# Side-chain requirements for a minibinder against a DUF1311 domain-containing protein

The target, a DUF1311 domain-containing protein from the Terrabacteria group, presented a largely hydrophobic C-terminal helix flanked by aromatic loop residues. Such a surface rewards burial but offers few directional bonds to hold a partner in one orientation. All structures and outcomes below were computed, and none was measured in a laboratory.

Target sequence: MKKFLYFILVLGLTTGVTGAKEAFEHPVDIQESACKTGTQNLDEWTKCTLKAARAWNSEVDKYYSLLYKKLSGDAKTALYDNQKYWNLYKNNEYKVIDSLQDKNNDTKERAVFRAVQKRDLIKTRAKSLRLYYIQTFPDDEHEKIEINNNQSGFQLDPMLQRGLRWLGF

Starting binder: MTFAEKLEILIEDIKAETGTLEQLQLAGRAFQPAILARVSEPEDRRSVRELFGGVDAEVEAQIAAQQ

This is the structural model for those sequences.
């Protein structure tokens, strides 16, 4: 069994990776790619990238809420404070990204790169929160939890997006 | 309409759309940092902290009273 390491065991690992690989293609990445494929205009690419950043922020909110609902006591308080400081860090990092541009040489390609840096910042946080959730609650079926939240009629992500639009964001 | 007046209306809508103290707390603790990430004016940031901070304190007090 262990002595067929190079081809058959690699195929077995590849099969297992293929099964986990369906989870690697996140819907936000698929939607971003489809948005960019629909245009060659770099201004629209920037918009596609920032839309993906907002969608990744919804993923951040999702895993934050999953953790918040299941944590208690000091851990729950620590998560709340951690998320508050994360948003402050994100805002300051956005300022750094925008401040390093050369206003006399700002191209549309450079604007796309800044949007990508911002999107990756949010995507990295979403992945970290998901990892915390999986490691802390390994037996939890988060897909069933997501379905139950939608069926209860309370939907944080749509409420948050509507409220931010109401405020002008 | 001022930004603070928009926040007050938003808070009323959040209260109307949440059915439990836990849902209200979750929503408030998601909205406050999300809004502060997008607001730079000191007056508006103070309004966010005051209004959502007040909601959070009120919700915490009510949750504690249930125990």

The 67-residue binder initially used its first two helices to cover the target from Phe154 to Phe169. Each mutant was built on, and compared with, the current lead. All substitutions were in the binder.

## 1. Phe3→Val + Glu17→Tyr + Ala37→Ser

This mutant showed far poorer predicted binding and could not be placed reliably. In helix 1, Phe3 had packed on target Leu167, while Glu17 had touched Met159 and formed a salt bridge with Arg162. Ala37 had no stable contact. Lost bulk or charge may have mattered, but no substitution could be blamed individually.

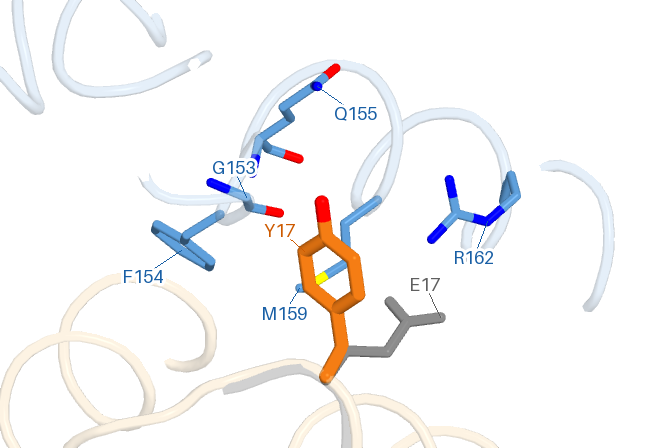
Glu17→Tyr overlaid on the earlier pose near target Met159 and Arg162, with the old side chain gray, the new one orange and target residues blue. In every panel, a dashed line is a polar contact in that particular model; a bond that most other predictions lack is treated as absent in the text.

## 2. Arg38→Ser

With Arg38→Ser, the binder was expected to underperform the lead. The helix 2 arginine had lain against target Leu164 and Phe169. Serine retained only Phe169 and the pose moved, suggesting that arginine's long aliphatic stem provided useful packing.

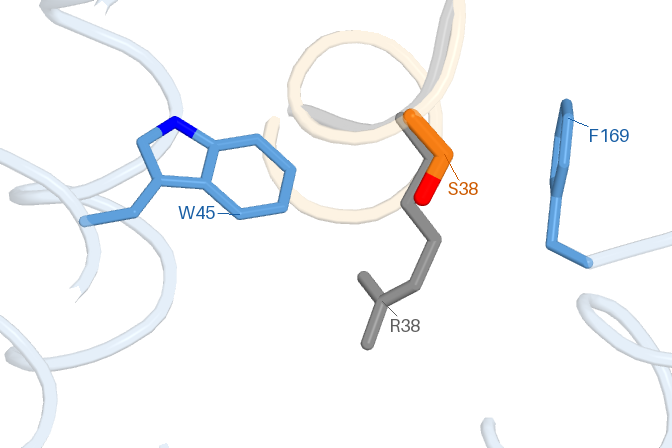
Arg38→Ser near target Trp45 and Phe169, with the old binder overlaid on the new pose.

## 3. Ile35→Phe

Given Ile35→Phe, the model expected greatly diminished binding. Ile35, in helix 2, had packed on target Leu167, and the mutant had no dependable pose. A rigid ring may have been too large for this space.

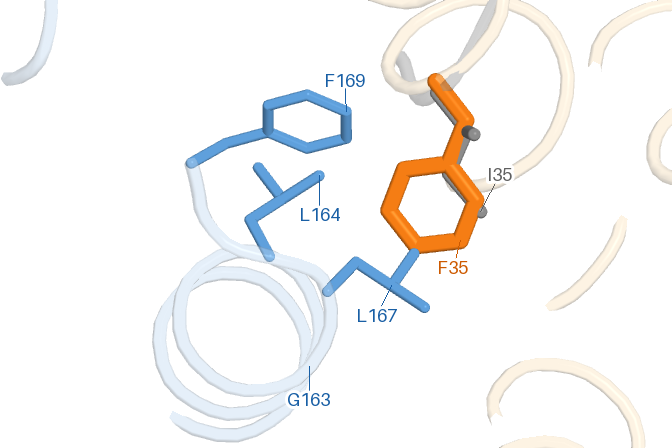
Ile35→Phe overlaid on the earlier pose near target Leu164, Leu167 and Phe169.

## 4. Gln23→Glu + Leu26→Met + Ala37→Ile

This mutant showed far better predicted binding and became the current lead. The pose shifted, bringing helix 2 against a second target surface. Position 23 stayed on target Phe154, and Met26 added Tyr68 and Lys69 to leucine's contacts with Phe154 and Leu156. Where alanine had made no lasting contact, Ile37 packed on target Asn57, Val60 and Trp86 and formed backbone hydrogen bonds with Asn87 and Lys90.

Unchanged binder residues also engaged: Arg29 and Pro33 with target Tyr64, and Gln32 with Tyr80. The broader interface plausibly explained the gain, although the three contributions were not separated.

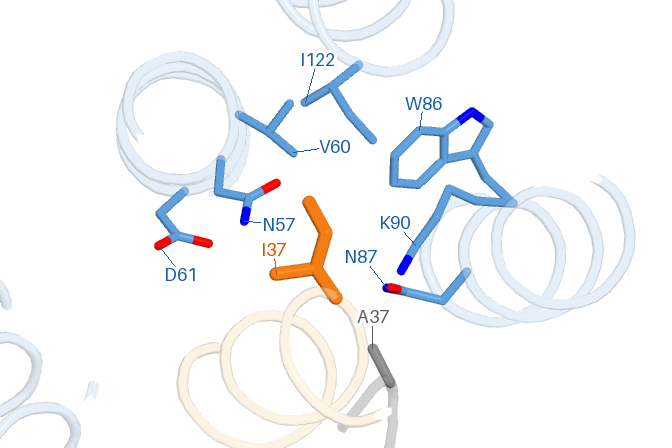
Ala37→Ile among target Asn57, Val60, Trp86, Asn87 and Lys90.

## 5. Ala34→Tyr

The Ala34→Tyr binder was predicted to fall far behind the new lead. Ala34, in helix 2, had rested on target Leu164. Tyrosine also touched Leu160, but in a different pose, suggesting that the previous arrangement had no room for its ring.

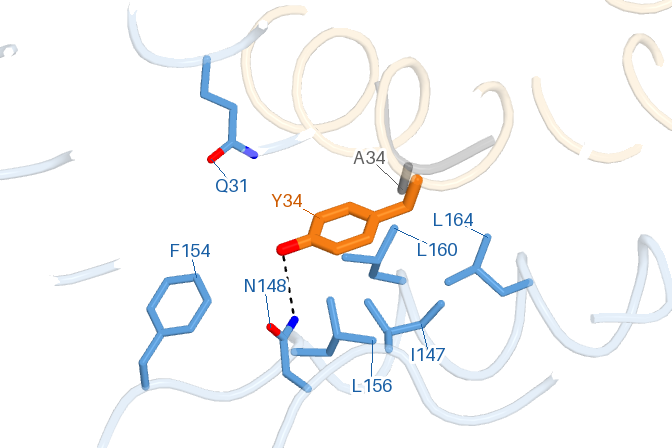
Ala34→Tyr near target Leu160 and Leu164, with the old binder overlaid on the new pose.

## 6. Ala34→Leu

Given Ala34→Leu, the model expected much weaker binding. Leucine kept target Leu164, and both it and binder Ala30 gained Leu160, but binder Ile37 lost target Asn57. Even aliphatic bulk here appeared to disturb the neighboring contacts.

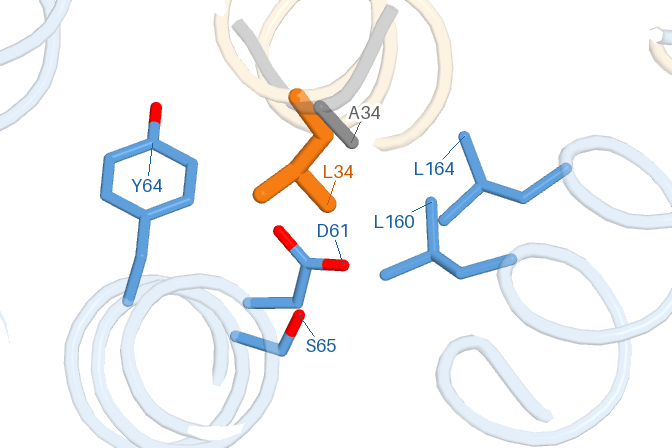
Ala34→Leu near target Tyr64, Leu160 and Leu164.

## 7. Glu23→Leu

The Glu23→Leu mutant showed far poorer predicted binding. This helix 2 position still packed on target Phe154, while the distant binder Ile37 lost its packing on Asn57 and its bond with Asn87. A polar side chain may have suited position 23 better, but the local contacts did not explain the loss.

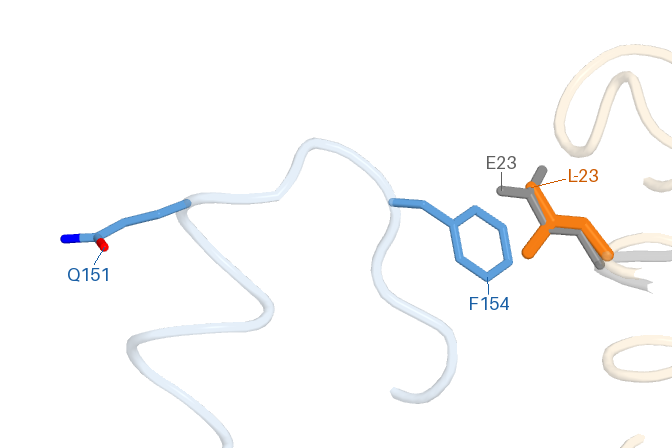
Glu23→Leu beside target Gln151 and Phe154.

## 8. Ile37→Val

With Ile37→Val, the binder was expected to trail the lead badly. Valine left isoleucine's site around target Val60 and Trp86 and met Glu109 and Arg110 in a shifted pose. Binder Met26 and Arg29 both lost their packing on target Tyr68. Isoleucine's one additional carbon therefore seemed important for anchoring helix 2.

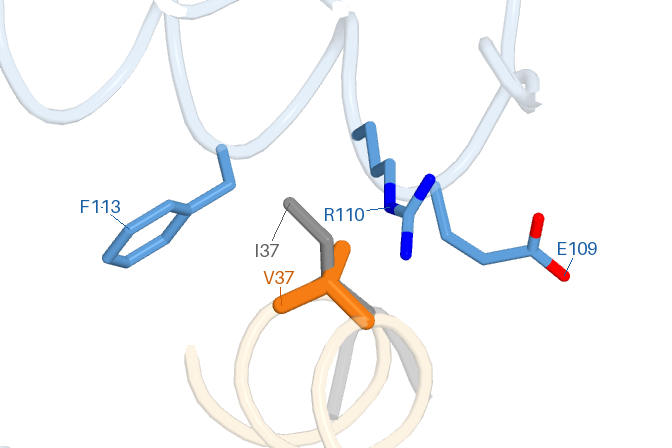
Ile37→Val near target Glu109, Arg110 and Phe113, with the old binder overlaid on the new pose.

## 9. Glu23→Gln

Given Glu23→Gln, the model expected essentially unaltered binding, and the lead kept glutamate. The restored glutamine packed on target Phe154 and added a hydrogen bond to Ser152. Charge thus appeared dispensable here, pointing to Met26, Ile37 or both as the source of the gain in mutant 4.

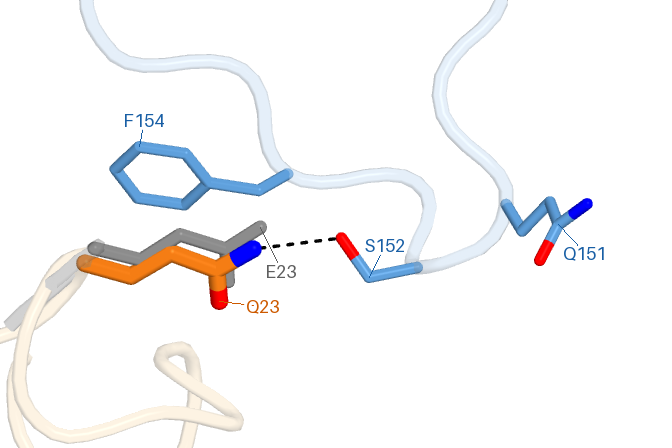
Glu23→Gln beside target Gln151, Ser152 and Phe154.

## 10. Ala34→Ser

The Ala34→Ser mutant showed much poorer predicted binding. Serine still touched target Leu164, but binder Gln32 lost its bond to Tyr80, and Ile37 lost Val60 and Asn87. A hydroxyl is costly to bury against leucine. Together, the three replacements suggested that position 34 needed to be both small and nonpolar.

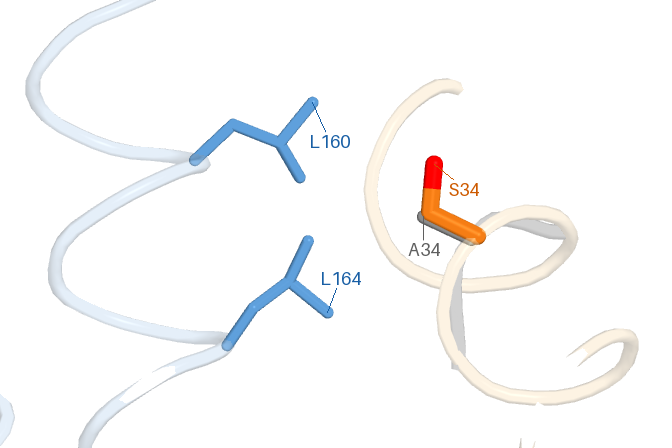
Ala34→Ser near target Leu160 and Leu164, with the old binder overlaid on the new pose.

## 11. Leu7→Ile

The binder carrying Leu7→Ile was predicted to perform far below the lead. Both isomers packed on target Leu167 from helix 1, but binder Phe3 lost that contact, and Ile37 lost Val60 and Asn87. Branching close to the backbone may have disturbed the helix's fit, although the size of the effect remained unexplained.

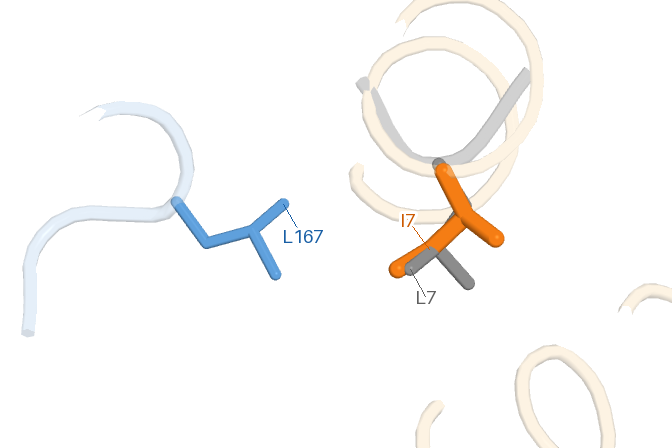
Leu7→Ile beside target Leu167, with the old binder overlaid on the new pose.

## 12. Arg29→Gln + Leu36→Ile + Arg49→Asp

Given these substitutions, the model expected sharply diminished binding. Arg29 had hydrogen-bonded with target Tyr64 and Tyr68 and packed on Tyr68 and Tyr80, whereas glutamine only grazed Ser65 and Lys69 in a shifted pose. Ile36 lacked leucine's contact with target Asn87, and position 49, in helix 3, made no stable contact in either form. This mutant alone could not apportion the loss.

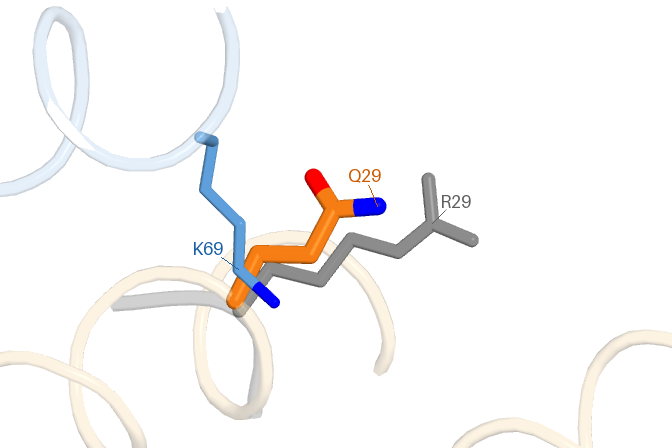
Arg29→Gln near target Lys69, with the old binder overlaid on the new pose.

## 13. Lys6→Met

The Lys6→Met mutant showed far weaker predicted binding. In helix 1, methionine preserved lysine's packing and backbone hydrogen bond with target Trp166 and added Leu167. However, the pose moved, and binder Met1, Met26 and Arg29 lost contacts with target Trp166, Tyr68 and Tyr64, respectively. Lysine's charge may have favored the indole ring, an inference the contacts did not establish.

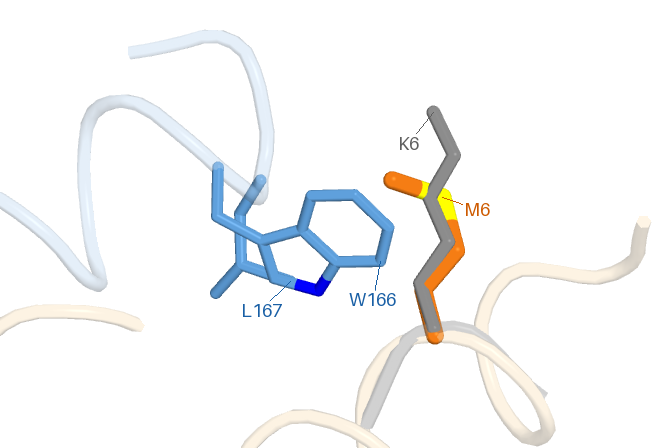
Lys6→Met near target Trp166 and Leu167, with the old binder overlaid on the new pose.

## 14. Arg29→Gln

With Arg29→Gln alone, the binder was expected to lag far behind the lead. Glutamine held no stable contact and the pose shifted. Binder Met26, Gln32 and Pro33 also lost target Tyr68, Tyr80 and Tyr64, respectively. Arginine's reach and flat, cationic head probably suited this tyrosine cluster, and its removal could have sufficed to explain mutant 12.

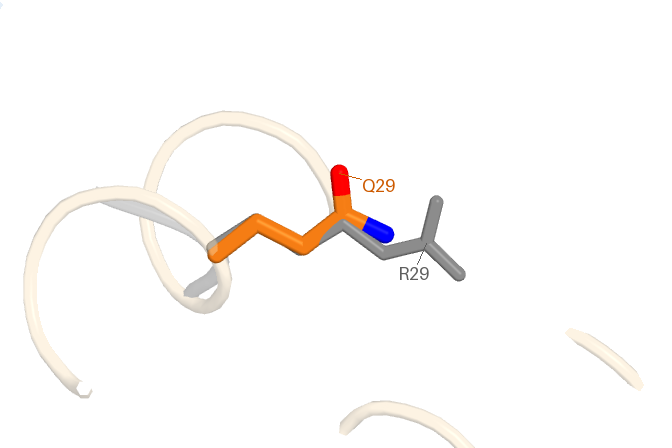
Arg29→Gln with the old binder overlaid on the new pose and no target residue near enough to draw.

## 15. Phe31→Leu

Given Phe31→Leu, the model expected improved binding, and this mutant became the current lead. In helix 2, leucine kept phenylalanine's contacts with target Met159 and Leu160 but released Gly163. Binder Leu10 now packed on Gly163, and Ala27 reached Met159. The smaller side chain probably let its neighbors settle closer to the target helix.

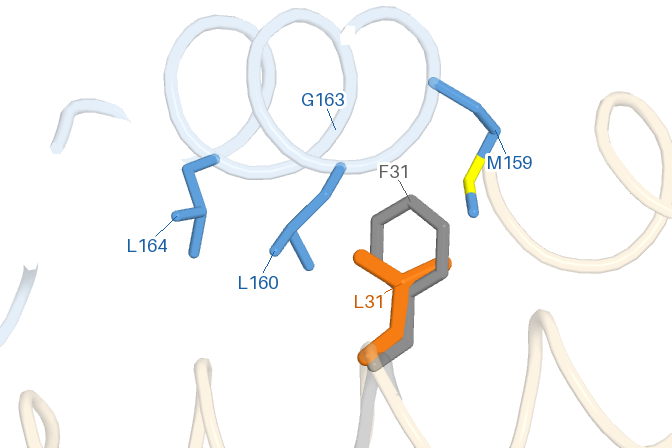
Phe31→Leu near target Met159, Leu160, Gly163 and Leu164.

## 16. Ile14→Trp + Glu23→Trp + Arg29→Tyr

This mutant showed far poorer predicted binding and yielded no reliable pose. Ile14 had packed on target Met159, Glu23 on Phe154, and Arg29 on the tyrosine cluster. Three aromatic rings may have crowded the interface, but their effects could not be distinguished.

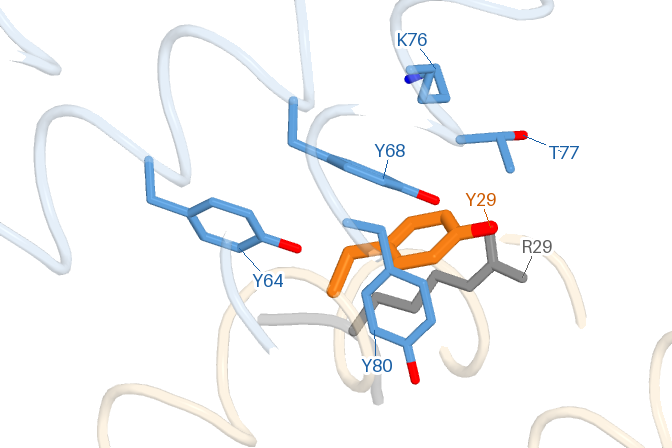
Arg29→Tyr overlaid on the earlier pose near target Tyr64, Tyr68 and Tyr80.

## The final design and what the target favored

Mutant 15 was the best design overall, carrying Gln23→Glu + Leu26→Met + Phe31→Leu + Ala37→Ile. It had a confidently modelled interface and was predicted to bind far better than the starting binder.

Final binder: MTFAEKLEILIEDIKAETGTLEELQMAGRALQPAILIRVSEPEDRRSVRELFGGVDAEVEAQIAAQQ

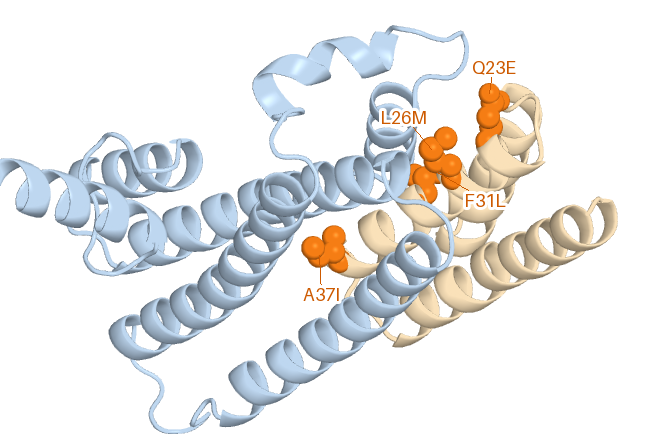
The final complex, with the target pale blue, the binder pale orange and side chains that differ from the start as orange spheres.

The predictions favored a binder spanning two target surfaces. Along the hydrophobic C-terminal helix, they preferred binder Lys6 against Trp166, Leu7 and Ile35 against Leu167, Leu31 against Met159 and Leu160, and the small, nonpolar Ala34 against Leu164. Beside target Phe154, binder position 23 accepted either polar residue tested, glutamate or glutamine.

On the second surface, the predictions favored binder Ile37 against Val60 and Trp86, and the long, cationic Arg29 among Tyr64, Tyr68 and Tyr80. Binder Arg38 linked the two surfaces, packing on target Leu164 and Phe169 while bonding to Ser58 and Asp61. Met26 also touched both, although it was never tested alone.

The predictions argued against aromatic bulk at binder positions 31, 34 and 35, leucine or serine at 34, and shorter side chains at 29, 37 and 38. Added hydrophobicity at 6 or 23 was also disfavored, as was branching near the backbone at 7. Extra local contacts were not enough to improve predicted binding when the hold on the second surface loosened.